# Fitting a minibinder to the sheet of S-adenosylmethionine decarboxylase

A histidine, able both to pack with its ring and to form hydrogen bonds, sits among the beta strands of our site. The target is S-adenosylmethionine decarboxylase from Pseudomonadota, and the binder is a 63-residue minibinder that lays two helices against those strands.

Target sequence: MKRFAHSGLHLMANLHEVDPGLTLMTRVDDCQHFCRKVVSDAGLTIVGESFYGFGQGQGVTGALVLAESHLTIHTWPESRYVTLDVFVCNYQEDNSDKASHVFEAVIAAFSPGHVDRFEVQRA

Starting binder: RDPRPALEVIHNAADNMLKFGLDPDEVRSIARLDARTYLGPDGDPAILDAFMARIEALIREYQ

Every verdict on binding here comes from a prediction, and the structures too are computed rather than measured.

That histidine is the target's His70, and both helices reach it. Mutations always belong to the binder, and each design is compared with the parent sequence, meaning the best so far.

## Around His70 and the loop between the helices

Suppose we introduce Met17Leu and Gly21Glu: what happens to binding? Predicted binding decreases. On helix 1, leucine meets the target's Val65 and His70 just as methionine does, while the loop glutamate only grazes the target's Phe4. The binder's Asn16 loses the target's Gly48, but such small shifts do not clearly explain the result.

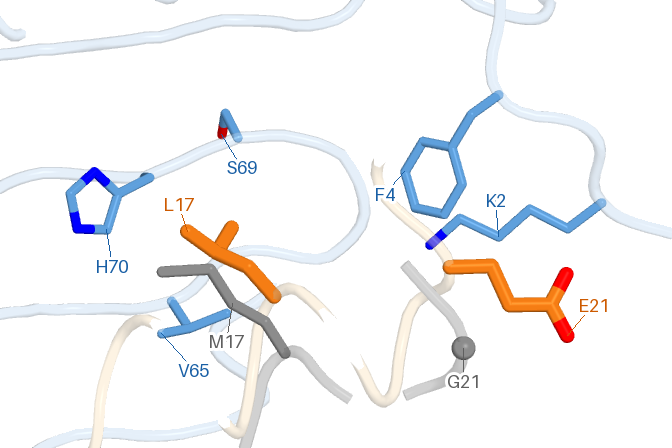
Met17Leu and Gly21Glu, with old side chains in gray, new ones in orange, and target residues including Phe4, Val65 and His70 in blue. Here and below, any dashes link polar atoms that lie close in one sampled model; a bond that most other predictions lack is treated as absent in the text.

If the Leu22Phe variant were made, would it lose grip on the target? Yes, its modelled grip would loosen. This loop leucine has no steady partner on the target, and the variant cannot be placed reliably, so contacts offer no explanation.

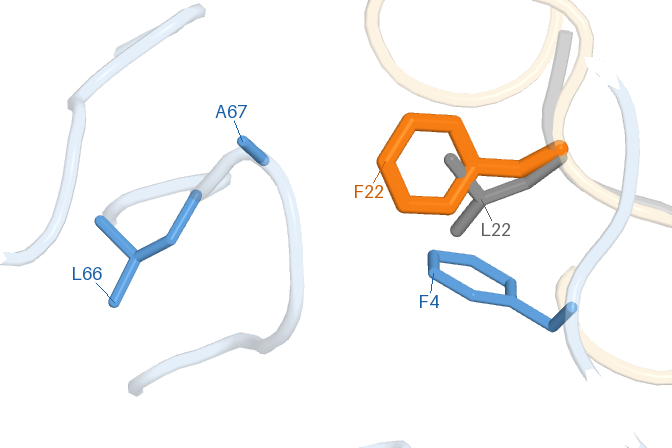
Leu22Phe, laid onto the parent's pose near the target's Phe4, Leu66 and Ala67.

Would Asp34Gly compromise the binder's hold? Yes, the prediction is a weaker hold. From helix 2, the aspartate hydrogen-bonds to the target's His70 and Thr72, whereas the variant has no dependable bound position. Glycine cannot make those side-chain bonds and tends to destabilize helices, and either could matter.

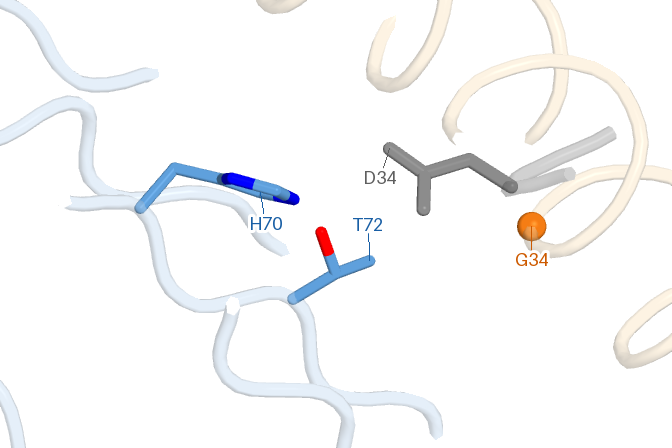
Asp34Gly beside the target's His70 and Thr72.

What consequence does Phe20Asn have for binding? Essentially none is predicted, so the parent sequence stays. Both side chains rest against the target's Val47, suggesting that this helix 1 position does not need a ring.

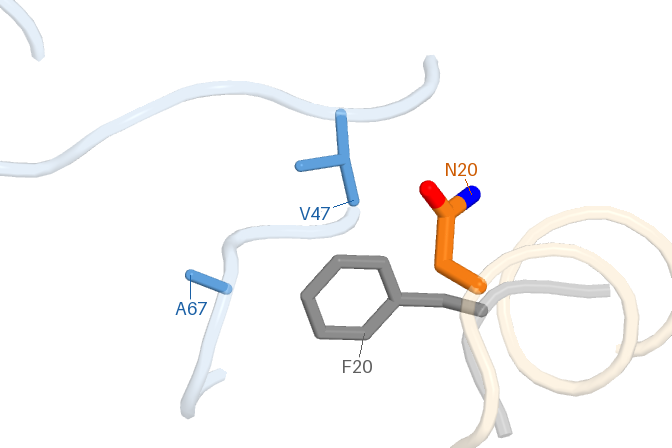
Phe20Asn with the target's Val47 and Ala67.

## The N-terminus and the helix faces

If we introduce Arg1Lys and Phe20Tyr, what happens? Computed binding decreases, and the binder's placement becomes uncertain. The terminal arginine lies against the target's Phe54 and Trp76, bonds to its Thr75 backbone and forms a salt bridge with its Glu78. Lysine keeps the charge but lacks the flat guanidinium group. That may be the cost, though the tyrosine could also contribute.

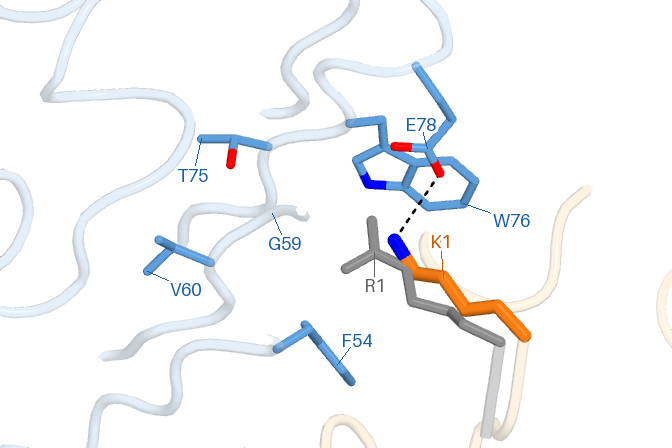
Arg1Lys among the target's Phe54, Thr75, Trp76 and Glu78.

Would a design carrying Leu33Ser and Thr37Asn lose grip? Yes, its grip is expected to loosen. In the parent sequence, these helix 2 residues touch the target's His10 and Thr83, respectively. Both replacements offer less nonpolar surface, a plausible cause, but there is no trustworthy structure to check.

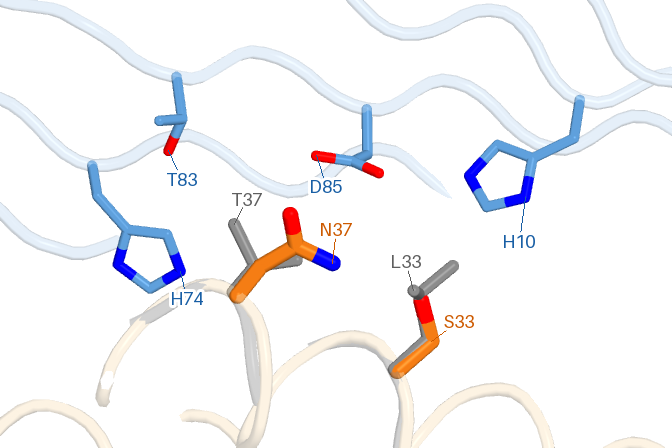
Leu33Ser and Thr37Asn, overlaid on the parent's pose by the target's His10, His74, Thr83 and Asp85.

Are Val9Asp and Tyr38Phe likely to compromise the hold? Yes, the predicted hold is far weaker, with no settled bound arrangement. The helix 1 valine nestles among the target's Ser50, Phe51, Thr61 and Gly62, where burying a charge is probably expensive. The helix 2 tyrosine, against the target's His74 and Trp76, gives up only a hydroxyl. Aspartate is the likelier cause, although this pair cannot prove it.

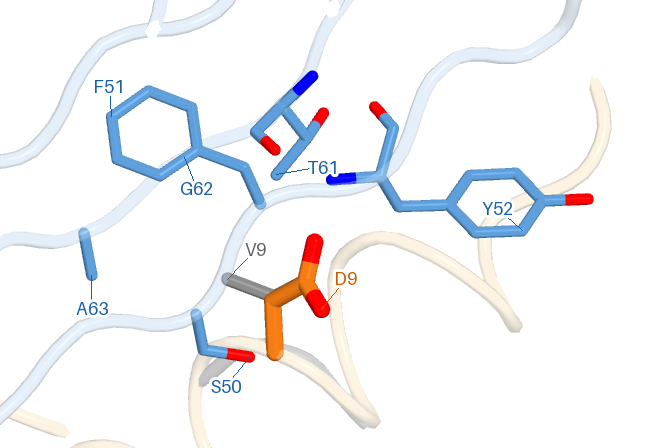
Val9Asp, superimposed on the parent's pose amid the target's Ser50, Phe51, Thr61 and Gly62.

## Helix 2 and the histidine strand

What do Ile30Lys and Tyr38Ser do to binding? It becomes weaker in the model. The isoleucine contacts the target's His70 and Phe87; lysine reaches its His10, His70 and Asp85 and bonds to its Thr72. Serine, however, scarcely reaches the target's His74 and Trp76, and the binder's Arg1 salt bridge and Asn12 hydrogen bond disappear. The losses apparently outweigh the gains.

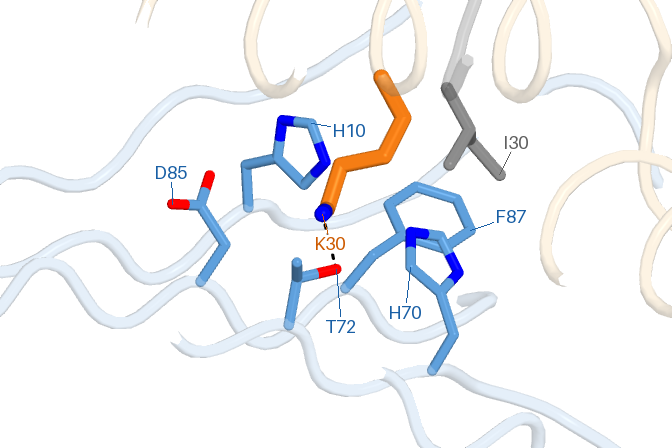
Ile30Lys facing the target's His10, His70, Thr72, Asp85 and Phe87.

Suppose we make Glu26Tyr and Tyr38Glu: what happens to binding? Predicted binding increases, and this becomes the parent sequence. At position 26, glutamate only brushes the target's Phe87, while tyrosine lies against its Cys89 and Arg122. At position 38, glutamate trades packing against the target's Trp76 for hydrogen bonds to its Thr61 and His74, both suitable donors for a carboxylate. The binder's Arg1 also bonds to that threonine and gives up its salt bridge. Either mutation, or both, could supply the gain.

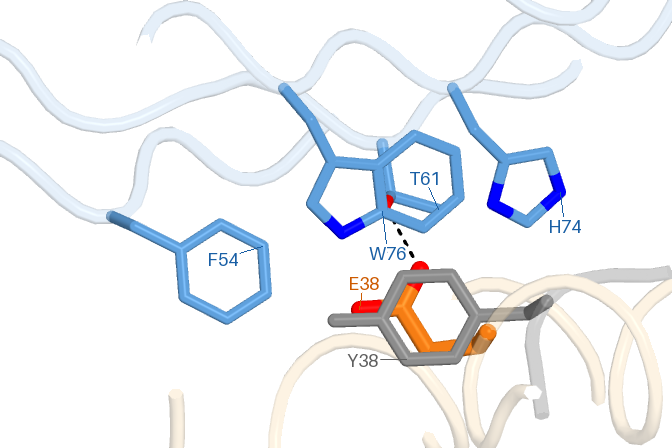
Tyr38Glu near the target's Phe54, Thr61, His74 and Trp76.

If Ile30Phe were added, would the binder lose grip? No, its modelled grip would tighten, so the mutation is carried forward. Phenylalanine keeps the target's His70 and meets its Thr72 instead of its Phe87. The binder's Tyr26 now also touches and hydrogen-bonds to that histidine, suggesting that the two aromatic rings fit around it together.

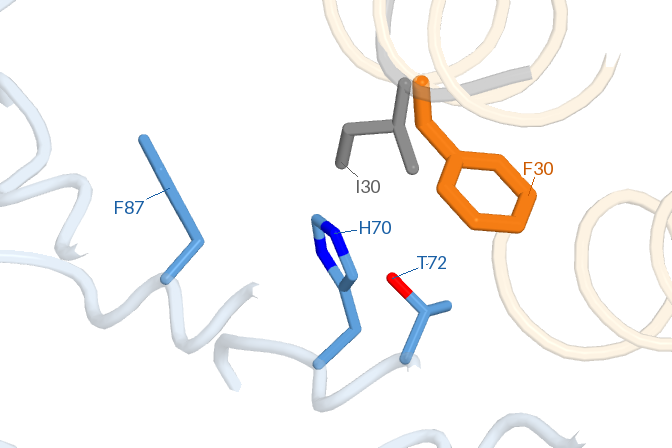
Ile30Phe alongside the target's His70, Thr72 and Phe87.

## Both helices across the sheet

Would Asn16Ile with Glu38Tyr compromise the hold? Yes, it is predicted to weaken. On helix 1, asparagine touches only the target's Val65, while isoleucine adds its Val47, Gly48 and Glu49. Restoring tyrosine recovers the target's Trp76 but sacrifices the bonds to its Thr61 and His74, which may cost more than the extra packing repays.

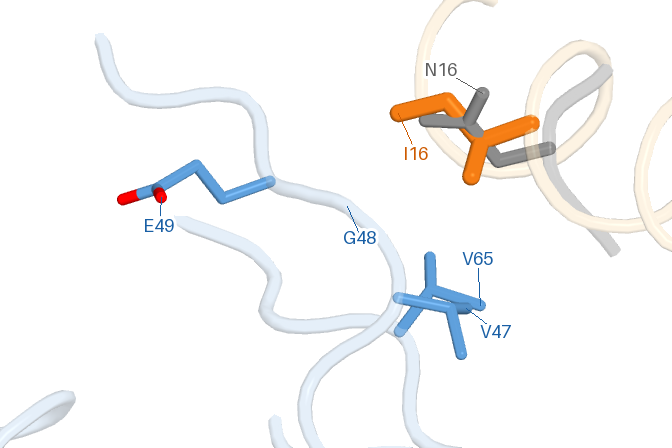
Asn16Ile with the target's Val47, Gly48, Glu49 and Val65.

What follows from Met17Arg and Leu33Glu? Computed binding becomes much weaker, and no reliable complex emerges. Arginine brings a charge to where methionine covers the target's Val65 and His70. Glutamate replaces a leucine that skims the target's His10 and Asp85, and might repel that aspartate. Either charge could be responsible.

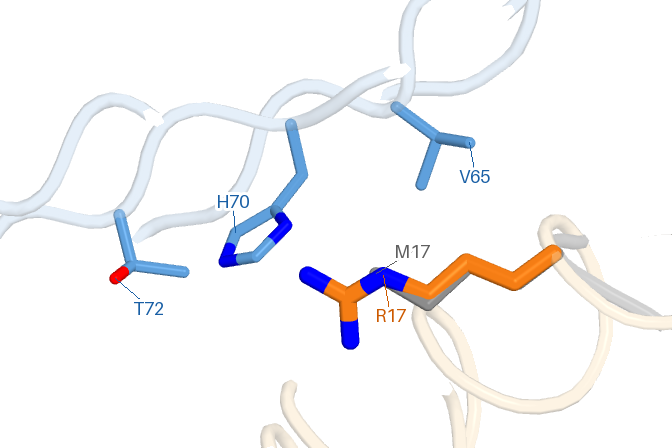
Met17Arg, placed on the parent's pose by the target's Val65, His70 and Thr72.

Now take Phe30Leu alone: what happens to binding? It falls sharply in the prediction. Leucine leaves the target's His70 and Thr72 and merely grazes its His10. The binder's Tyr26 loses the target's His70 too, and the binder's Asp34 loses a bond to the target's His74. The ring seems to support its neighbors in a way that hydrophobicity alone cannot.

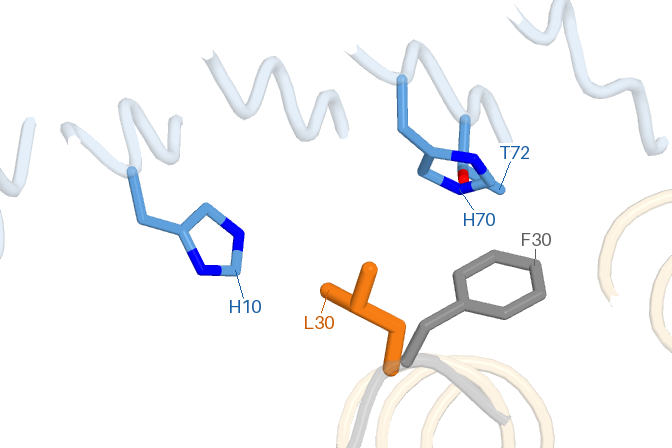
Phe30Leu near the target's His10, His70 and Thr72.

Would an Ala13Val design lose grip? Yes, its predicted grip would loosen greatly. This helix 1 alanine hardly meets the target's Ala63 and Val65, while valine presses against both, and the binder's Val9 loses the target's Phe51. A light contact can mean there is little room: valine may wedge the helix out of position, and its branched shape also suits helices less well.

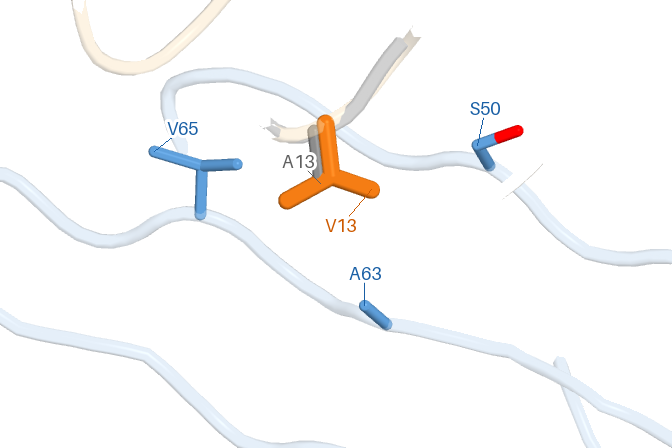
Ala13Val opposite the target's Ser50, Ala63 and Val65.

Would Asn16Ile with Phe20Asn compromise the hold? That is unlikely; the computed hold tightens, and both mutations join the parent sequence. Isoleucine again extends from the target's Val65 to its Val47, Gly48 and Glu49, while position 20 keeps the target's Val47 but releases its Ala67. Since Phe20Asn alone is about neutral in the starting binder, nonpolar packing at 16 is the likelier source of the gain. That also points to Glu38Tyr as the liability in the earlier pairing.

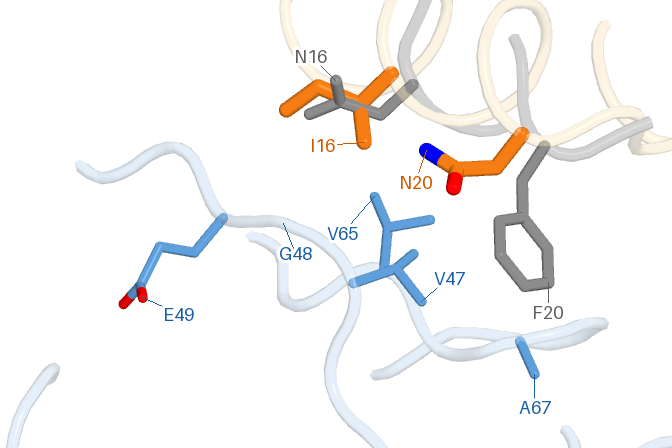
Asn16Ile and Phe20Asn beside the target's Val47, Gly48, Glu49, Val65 and Ala67.

What consequence do Ala13Pro and Asp34Ser have? Modelled binding becomes far weaker. Proline sits closer than alanine against the target's Ser50 and Ala63, but it interrupts a helix's backbone bonding. Serine falls short of the target's Thr72 and His74, the aspartate's current hydrogen-bond partners. Both changes plausibly hurt.

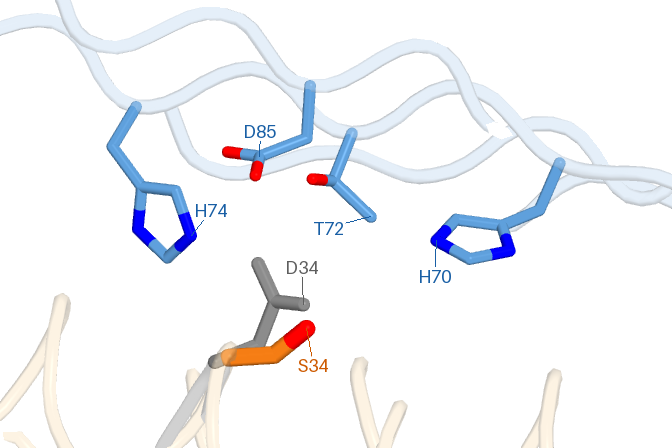
Asp34Ser with the target's His70, Thr72, His74 and Asp85.

If we introduce Ala6Leu and Asp34Gln, how does binding respond? It is predicted to drop steeply. Glutamine retains the bonds to the target's Thr72 and His74 and removes a like charge near its Asp85. On helix 1, leucine keeps the target's Thr61 but swaps its Phe54 for its His74, while the binder's Arg1 and Val9 lose contacts. Crowding at position 6 is a reasonable reading, though glutamine's extra length may matter too.

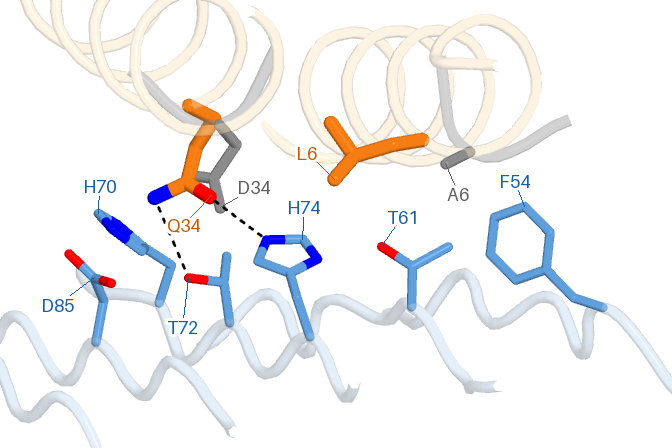
Ala6Leu and Asp34Gln among the target's Phe54, Thr61, Thr72, His74 and Asp85.

If Ala13Ser and Tyr26Met were made together, would the binder lose grip? Yes, a looser grip is expected. Serine, like alanine, makes only glancing contact. Methionine keeps the target's Phe87 but loses tyrosine's packing on its Ser69 and His70, along with the hydrogen bonds to that histidine's side chain and backbone. Those losses offer the clearer explanation, without clearing the serine.

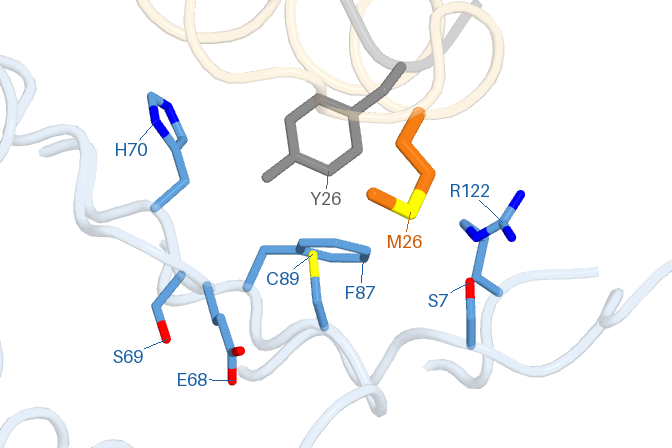
Tyr26Met near the target's Ser69, His70 and Phe87.

## The whole interface

The best design carries Asn16Ile, Phe20Asn, Glu26Tyr, Ile30Phe and Tyr38Glu. It is predicted to bind far better than the start, with a confidently modelled interface.

Final binder: RDPRPALEVIHNAADIMLKNGLDPDYVRSFARLDARTELGPDGDPAILDAFMARIEALIREYQ

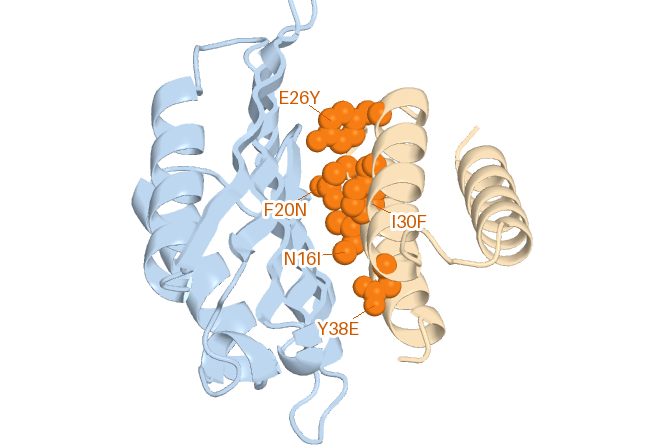
The final complex, with the target in pale blue, the binder in pale orange and side chains that differ from the start as orange spheres.

So what does this target want? On the binder's helix 2, the predictions favor aromatic rings around the target's His70: phenylalanine at 30, the best-isolated lesson, and a hydrogen-bonding tyrosine at 26. Further along they favor polar partners for the target's Thr72, His74 and Thr61, supplied by aspartate at 34 and glutamate at 38.

On helix 1, they favor nonpolar side chains at 9, 16 and 17 and small alanines at 6 and 13, with arginine retained at the N-terminus and no need for a ring at 20. Single mutations argue against valine at 13, phenylalanine at 22, leucine at 30 and glycine at 34. Paired mutations suggest, less firmly, avoiding charge at 9 and 17, bulk at 6 and proline within the helix.